# Substitutions in an antibody Fv against a DUF1398 protein

The target was a DUF1398 domain-containing protein from a Chitinophagaceae bacterium.

Target sequence, whose residues appear below without a prefix: MQKLTSQQVREAEIRSSGQPFASYIKNLHQLGVDRYEVSLANGERKFTYSINQELVIPGNSTVRRHCSDVFELSAVAAAIARNKEGLTDYGKFLDEIAHAGVHTYTADVAGKQVIYNGKKVSEVYAEPIPSMDNE

Starting Fv, with heavy (H:) and light (L:) chains each numbered sequentially: VH: EVKLEESGGGLVQPGGSMKLSCVASGFVFKNFRINWVRQSPEKGLEWVAEIIDLPFEIVTYYAESVKGRFTISSDKSKRSVYLQMNNLRAEDTGIYFCSLYYNHLNYWGQGTLVTVSS VL: QAVVTQESALTTSPGETVTLTCRSSTGAVTTSNYPNWVQEKPDHLFTGLIGGTSNRNPGVPARFSGSLIGDKAALTITGAQTDDEAIYFCALRINNQWVFGGGTKLTVL

In silico complex, binder last:
């Protein structure tokens, strides 16, 4: 069937610029994206679309991150808050949550949430993606 | 309230270099579009460069007249956007404004004068 | 190369409604062009009025409204005031670049 391309994802990112993060999620949903997962070690993004098809986009950094084996919920929440306030760029944000024990995170496009995962299955922190109408 | 303050303008000779700064406050410095726009009597308002803060990367665009000579960049820790201008020409003379497009709203700074003259 | 065209000058009177337009050489103006309106007053004082077609900046009086009319973006001043005398620029996003119009000088007599 129709394959999602990295160019289409980039175009969706650019169209959402100057707007809240939820605009990007809306644009991905219109492309048929179900979710994407980010690996903290290398910044790689894996998009799942159109009935379990996958698109993999390399991270923007050549530096491999160490992800802590200790999952600290309060540190994860604090890192997210700093990034939401615009105090950290994406690379620094990934550094902070990796040090707090996050190994992957998943943007659930349909469920409108971001799920941060530690090394163990039980190590989960979820945050909603705010509505576009009142951010 | 959203505020943008430009600085760094002045007198420079042709072929010279200059760096402009734009300090932004009053909004979350994230997911923004910031532009440099210049005004001259000859050309009116002319878009120069754009920096876009995307979820995973920074993207930049340049007007054809400045490609290869100008570089736009940002520093989140200082809430600042910069315009590095190299190999300046007389036609680069003008008042340089930073402007912000965020959440469908349009904000402008006060401008900083750049004069390229021998 | 895209060109954005505005009326060079318009004259109105206090209390009247005036509409300024913004046309693209590339075709009809849509919301995907993100029409922006900016007011210039003496000594190069720029104030953003409208972004994204119709979104009024905080502090901009309600008499200023933005819209699409036909193939053009429009700025309407309902009940013009003498201190609305200024130059009004529109900007459109075309092919990943911003293109400014030449500005409309509004005189309020």
């Amino acid at each position: 069937m129709q394959k999602l391309t990295s160019q289409q994802v980039r175009e969706a990112e650019i169209r959402s610029s100057g707007q809240p993060f939820a605009s990007y999620i809306k644009n991905l949903h219109q492309l048929g994206v179900d979710r994407y997962e980010v690996s903290l070690a290398n910044g790689e993004r894996k998009f799942t679309y159109s009935i379990n098809q996958e698109l993999v986009i390399p991270g923007n950094s050549t530096v491999r991150r160490h992800c802590s084996d200790v999952f600290e919920l309060s540190a994860v929440a604090a890192a997210i808050a700093r990034n939401k306030e615009g105090l950290t760029d994406y690379g620094k944000f990934l550094d902070e949550i990796a040090h707090a024990g996050v190994h992957t995170y998943t943007a659930d496009v349909a469920g409108k949430q971001v799920i941060y995962n530690g090394k163990k299955v039980s190590e989960v922190y979820a945050e909603p993606i705010p509505s576009m109408d009142n951010e | 309230e959203v505020k943008l303050e430009e600085s760094g303008g002045g007198l420079v000779q042709p072929g010279g270099s200059m760096k402009l700064s734009c300090v932004a406050s009053g909004f979350v410095f994230k997911n923004f579009r910031i532009n440099w726009v210049r005004q001259s009597p000859e050309k009116g308002l002319e878009w120069v460069a754009e920096i876009i803060d995307l979820p995973f990367e920074i993207v930049t665009y340049y007007a054809e007249s400045v490609k290869g000579r100008f570089t736009i960049s940002s520093d989140k820790s200082k809430r600042s956007v910069y315009l590095q201008m190299n190999n300046l020409r007389a036609e680069d003379t003008g008042i340089y404004f930073c402007s912000l497009y965020y959440n469908h709203l349009n904000y402008w700074g006060q401008g900083t004068l750049v004069t390229v003259s021998s | 190369q895209a060109v954005v065209t505005q009326e060079s000058a318009l004259t109105t009177s206090p209390g009247e409604t005036v509409t300024l337009t913004c046309r693209s050489s590339t075709g009809a103006v849509t919301t995907s062009n993100y029409p922006n309106w900016v007011q210039e007053k003496p000594d190069h004082l720029f104030t953003g009025l409208i972004g994204g077609t119709s979104n009024r900046n905080p502090g901009v009086p309600a008499r200023f409204s933005g819209s699409l009319i036909g193939d053009k973006a429009a700025l309407t001043i309902t009940g013009a005031q003498t201190d609305d005398e200024a130059i009004y620029f529109c900007a459109l996003r075309i092919n990943n670049q911003w293109v400014f119009g030449g500005g409309t000088k509004l005189t309020v007599l």

Nothing was measured in a lab, so every structure and outcome here is a computed prediction.

## CDR-H3 and the target's G18 loop

In the first trial, H:N103→Y drew an unfavorable verdict on predicted binding. H:N103 had made a backbone-to-backbone hydrogen bond with G18, in a target loop. With tyrosine there, the complex could not be modelled reliably. Tyrosine can form the same backbone bond, so the contacts did not explain the setback. The starting design remained the parent sequence, the best so far and the basis for the next trial.

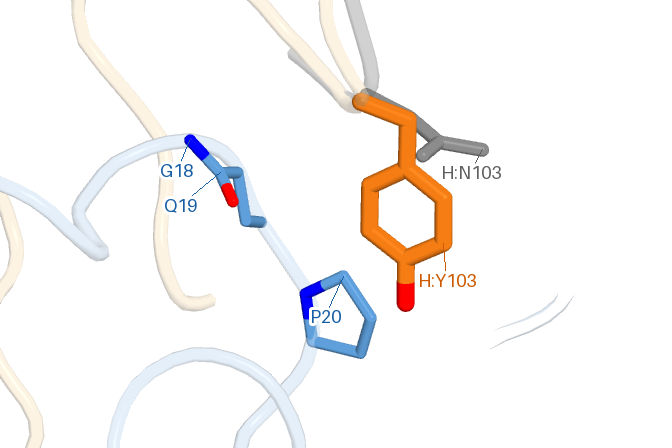
H:N103→Y beside G18, Q19 and P20, with the old side chain in gray, the new one in orange and target residues in blue. Only one of the repeated predictions is pictured each time, with dashes for its possible hydrogen bonds; the text follows the consensus of the predictions, so the two can differ.

The complex bearing H:Y102→R was predicted to be about as tight as the parent's. Both tyrosine and arginine only grazed G18, which suggested that this side chain contributed little. Elsewhere, H:K30 gained a hydrogen bond to the backbone of N83, while H:N31 lost its backbone bond with G18. The substitution was not kept.

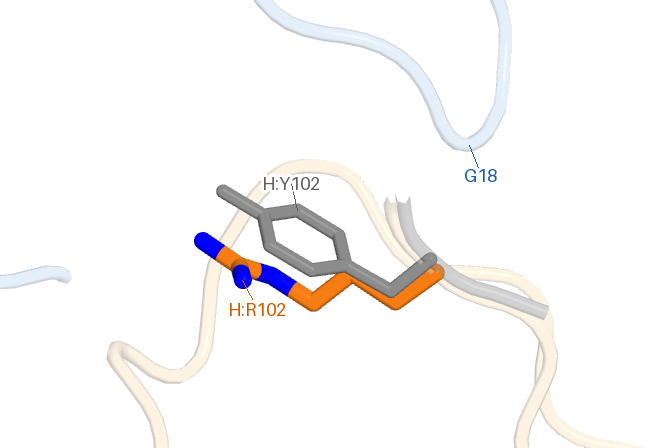
H:Y102→R shown with the target's G18.

## CDR-H2 and its neighboring loops

With H:F56→N, predicted binding got much worse. The phenylalanine in CDR-H2 had rested against E13, Y24, Y36, R45 and Y90, a patch assembled from helices and strands, and its backbone had hydrogen-bonded to N60. The asparagine variant found no dependable binding position and was discarded. A small polar amide was probably a poor replacement for a ring nestled among tyrosines and the long stems of charged side chains.

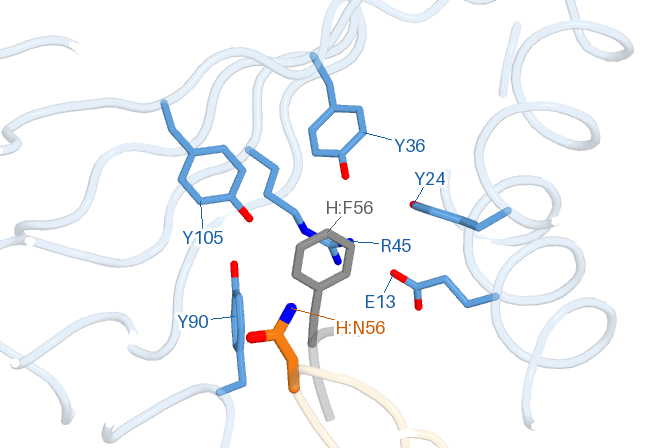
H:F56→N among E13, Y24, Y36, R45, Y90 and Y105.

Relative to the parent sequence, H:F56→W gave a roughly equivalent predicted binder. Tryptophan kept the packing with R45 and Y90 but gave up the rest of phenylalanine's contacts. Next door, H:P55 traded Y24 for Y90, while H:L54 lost its packing on S17 and H:V28 its packing on E85. The site seemed to accept a larger aromatic ring by rearranging, with no net benefit, and phenylalanine stayed.

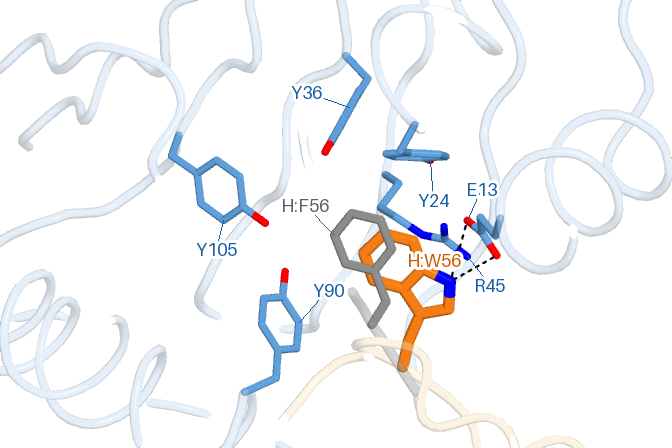
H:F56→W with E13, Y24, Y36, R45, Y90 and Y105.

For H:K30→R, H:R33→K and H:Y102→R together, the computed verdict was strongly unfavorable. In CDR-H1, H:K30 had hydrogen-bonded to N83 and lain against N83, K84 and G86. H:R33 had packed against S17 and hydrogen-bonded to both it and the I14 backbone. No credible complex emerged, and the set was dropped. Since H:Y102→R had been neutral alone, suspicion fell on the two swaps that preserved charge but changed shape, though neither could be singled out.

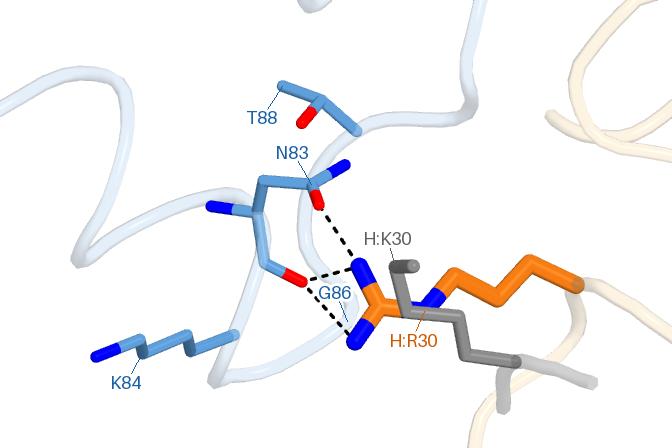
H:K30→R near N83, K84, G86 and T88.

The complex carrying H:R33→Y, H:L54→F and H:P55→A was likely far looser than the parent's. Besides replacing the arginine that bonded to I14 and S17, this trial altered a leucine lying against E13, I14 and S17 and a proline lying against F21 and Y24. The variant could not be placed with confidence and was rejected. The new rings may have crowded the surface around S17, or alanine may have lacked proline's rigidity and bulk.

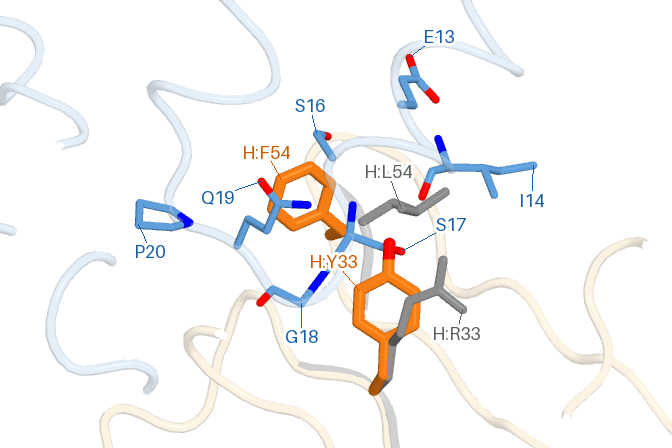
H:R33→Y and H:L54→F, laid onto the earlier design's pose, with E13, I14 and the stretch from S16 to P20.

When it came to H:I58→G, predicted binding got better. The isoleucine in CDR-H2 had made no lasting contact with the target, whereas the glycine hydrogen-bonded through its backbone to R10, on a target helix. Neighboring H:E57 exchanged its salt bridge with R10 for a backbone hydrogen bond. Glycine allows backbone angles that branched isoleucine resists, and this may have let the loop turn its carbonyls toward the arginine. The variant became the parent sequence.

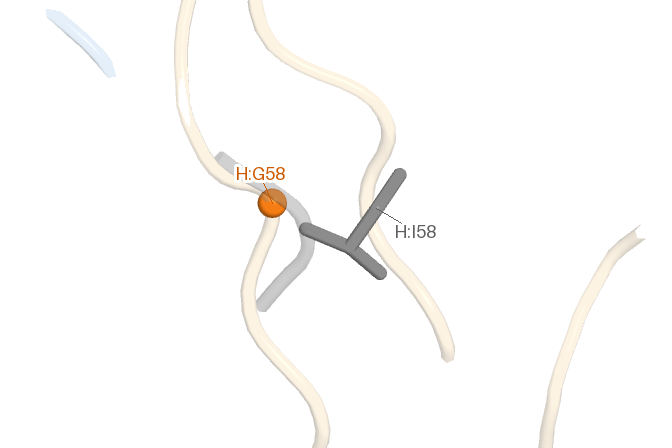
H:I58→G, with no target residue close enough to be drawn.

Relative to that parent, H:I52→L made the Fv a better predicted binder. Isoleucine at this CDR-H2 position had only brushed S17, but leucine packed against it. The two are the same size and similarly hydrophobic, so the gain probably came from shape, as leucine branches one carbon farther from the backbone. The substitution was carried forward.

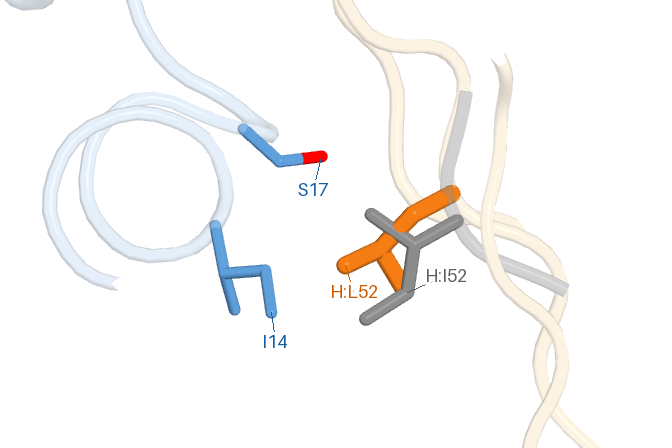
H:I52→L beside I14 and S17.

## CDR-H1 and the loops around it

Looking at H:F32→Y, the prediction was sharply unfavorable. The phenylalanine had lightly touched S17 and G18, and tyrosine retained only the touch on G18. So small a change in contacts did not explain so large a loss. One possibility was that the added hydroxyl fitted poorly within the antibody and disturbed CDR-H1. Phenylalanine was retained.

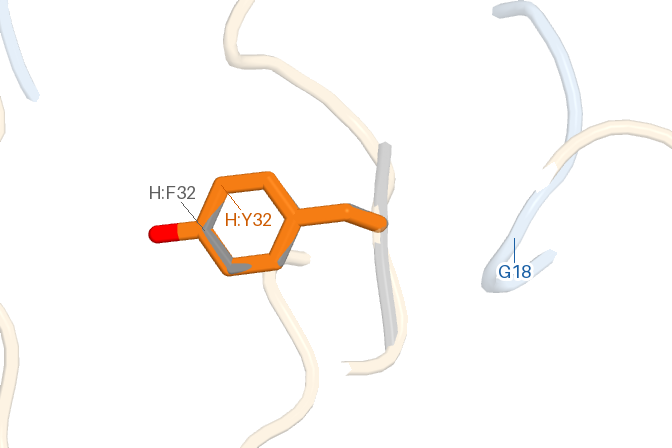
H:F32→Y shown with G18.

The complex with H:F29→W and L:Y34→W was predicted to be much looser than the parent's. Position H:29 went from skimming E85 and G86 to skimming D89, while L:34, in CDR-L1, went from faint contact with R15 to packing against Q19.

The whole binder shifted on the target. H:K30 lost its packing with K84 and G86, and H:V28 moved from E85 to G86. New contacts, from H:N31 to the G18 backbone and from H:F56 to N60, apparently did not compensate. Either bulky tryptophan could have caused the shift, and neither was kept.

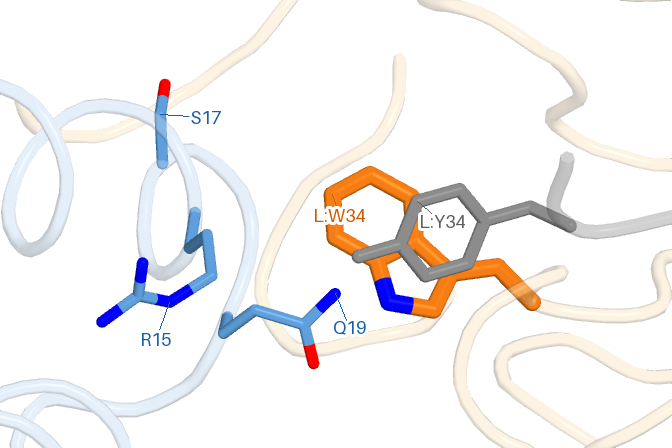
L:Y34→W near R15, S17 and Q19.

With H:K30→R, H:P55→A and H:Y102→F, predicted binding got far worse. These replaced the lysine bonded to N83, the proline against F21 and Y24, and a tyrosine at the fringe of G18. No trustworthy pose was found, and the parent sequence stood. H:K30→R and H:P55→A had now each appeared in two heavily penalized combinations, which made both suspect without isolating either.

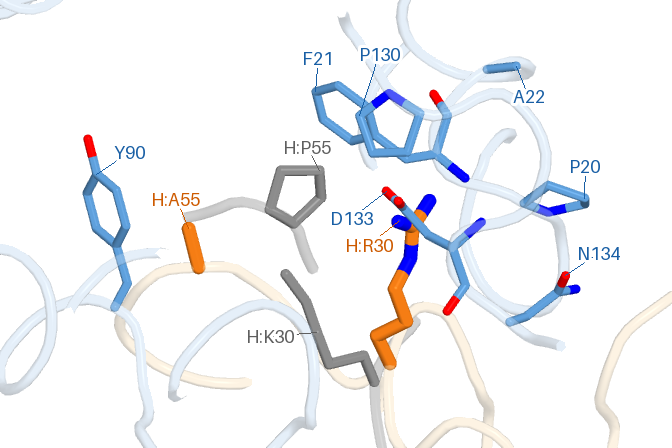
H:K30→R and H:P55→A, laid onto the earlier design's pose, with target residues including P20, F21, A22 and Y90.

Tried on the current parent, H:Y102→R gave an equivalent predicted binder. Arginine again made only the glancing contact with G18 that tyrosine had made. H:N31 picked up packing against Q19 and P20, but with no evident benefit, and the substitution was not adopted.

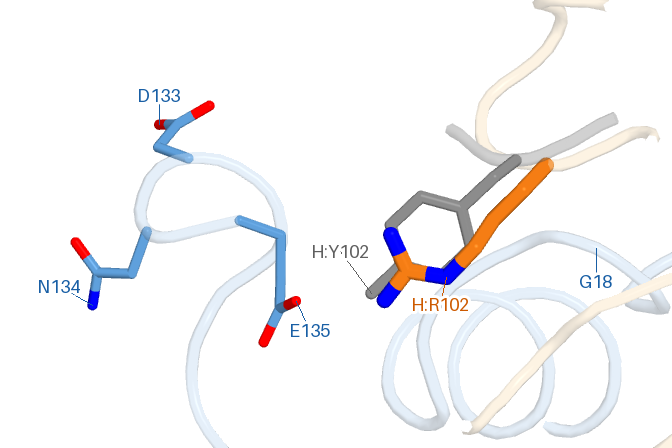
H:Y102→R with G18, D133, N134 and E135.

For H:F29→G with H:L52→T, the computed verdict was very unfavorable. Glycine removed a ring that had only edged up to E85 and G86, and the shorter, polar threonine replaced the leucine against S17. The model settled on no reliable complex, so the pair was discarded. Losing the leucine's reach may have mattered, as may losing a phenylalanine of the kind that often anchors CDR-H1 in the antibody's core.

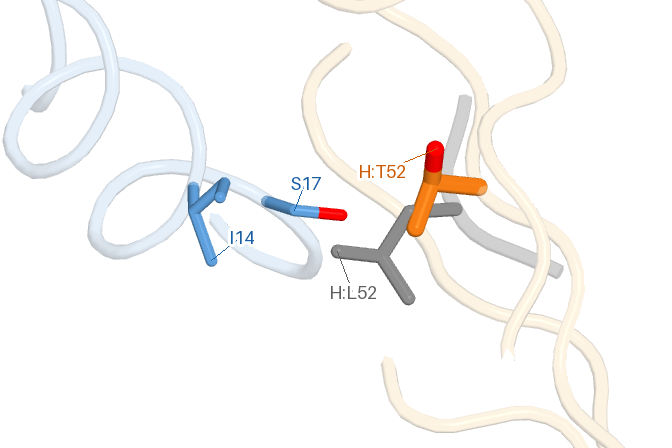
H:L52→T, laid onto the earlier design's pose, beside I14 and S17.

## Contacts around E85 and the S17–P20 loop

The complex bearing H:V28→T was likely no different in strength from the parent's. Threonine packed against the helical E85 just as valine had. The two have nearly the same branched shape, and this spot in CDR-H1 seemed indifferent to exchanging a methyl for a hydroxyl. The parent sequence was unchanged.

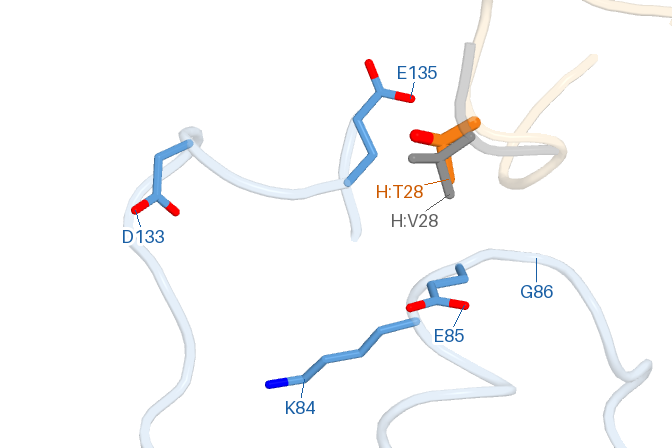
H:V28→T near K84, E85 and G86.

When H:V28→T, H:Y102→R and H:N103→Y came together, predicted binding improved. H:T28 still lay against E85, and H:R102 still only grazed G18. H:Y103 kept asparagine's backbone bond with G18 and added packing against G18, Q19, P20 and E135. H:N31 lost its G18 backbone bond but gained contact with Q19, and H:L54 lost its packing with I14.

A flat ring suits the exposed surface of a glycine- and proline-containing loop, and the other two substitutions had been neutral alone, so the tyrosine was a plausible contributor. Yet it had scored worse by itself on the starting design. Any benefit therefore seemed to depend on its partners or on the intervening CDR-H2 changes. All three were carried forward.

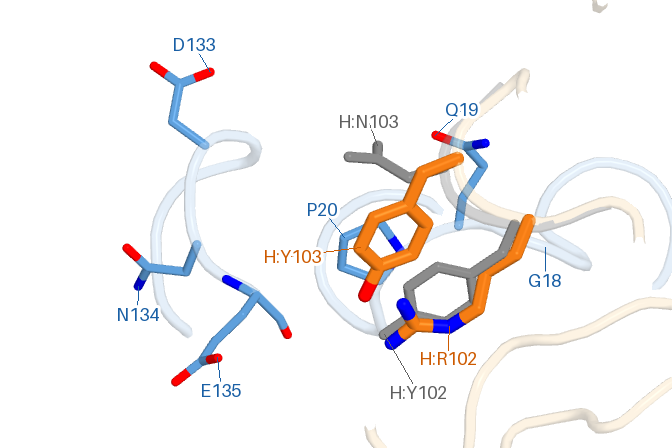
H:N103→Y and H:Y102→R with G18, Q19, P20, D133, N134 and E135.

Relative to the new parent, H:R33→K with L:R93→T made a better predicted binder. Lysine stayed against S17 but lost arginine's hydrogen bonds to S17 and the I14 backbone. In CDR-L3, neither the old nor the new residue at L:93 held a contact with the target. The contacts offered no explanation for the gain, and credit could not be divided. The result did show that lysine at H:33, part of an unfavorable trio earlier, could be accommodated in this setting. Both substitutions were kept.

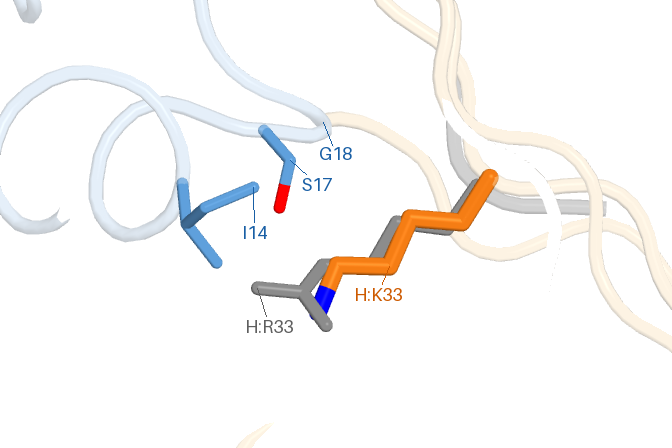
H:R33→K beside I14, S17 and G18.

Looking at H:F29→Y, the predicted verdict was heavily unfavorable. The phenylalanine had made only marginal contact with E85 and G86, yet adding a hydroxyl left no convincing bound pose. Together with the tryptophan and glycine variants, both tested alongside other changes, this suggested that H:F29 had a closely fitted role in shaping its own loop. The substitution was rejected.

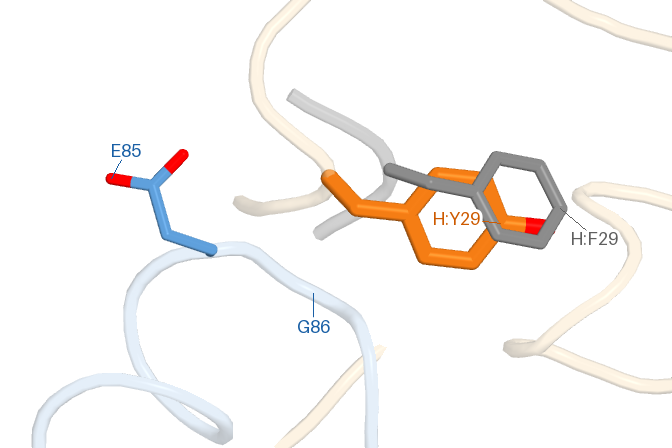
H:F29→Y, laid onto the earlier design's pose, near E85 and G86.

## What this target wants from a binder

The best design carried H:V28→T, H:R33→K, H:I52→L, H:I58→G, H:Y102→R, H:N103→Y and L:R93→T. It was predicted to bind far better than the starting Fv, with a confidently modelled interface.

Its sequence: VH: EVKLEESGGGLVQPGGSMKLSCVASGFTFKNFKINWVRQSPEKGLEWVAEILDLPFEGVTYYAESVKGRFTISSDKSKRSVYLQMNNLRAEDTGIYFCSLYRYHLNYWGQGTLVTVSS VL: QAVVTQESALTTSPGETVTLTCRSSTGAVTTSNYPNWVQEKPDHLFTGLIGGTSNRNPGVPARFSGSLIGDKAALTITGAQTDDEAIYFCALTINNQWVFGGGTKLTVL

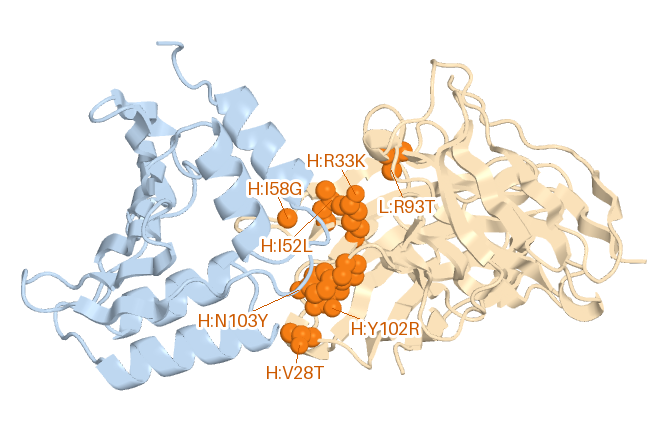
The final complex, with the target in pale blue, the binder in pale orange and side chains that differ from the start as orange spheres.

The predictions favored an interface carried by the heavy chain. The patch formed by E13, Y24, Y36, R45 and Y90 called for an aromatic ring at H:56, with phenylalanine and tryptophan about equal. Beside it, H:P55 covered F21 and Y24, and H:L54 covered E13 and S17. Leucine was preferred to isoleucine at H:52, against S17. Glycine was favored at H:58, although its bond to R10 was not among the final design's contacts.

Along the S17–P20 loop, the best model used H:K33, H:N31, H:H104 and H:Y103, which combined a backbone bond with ring packing. The lysine and tyrosine were favored only in particular combinations. Around N83–D89, H:K30 supplied a hydrogen bond and packing, supported by H:K76 in the framework. H:28 accepted valine or threonine, and H:102 accepted tyrosine or arginine.

The predictions argued against a small polar residue at H:56 and, less conclusively, against the combinations containing H:K30→R or H:P55→A, or bulky new rings at H:33, H:54 or L:34. They also favored leaving H:F29 and H:F32 as phenylalanines: both made little contact with the target, yet a single added hydroxyl on either sharply weakened predicted binding.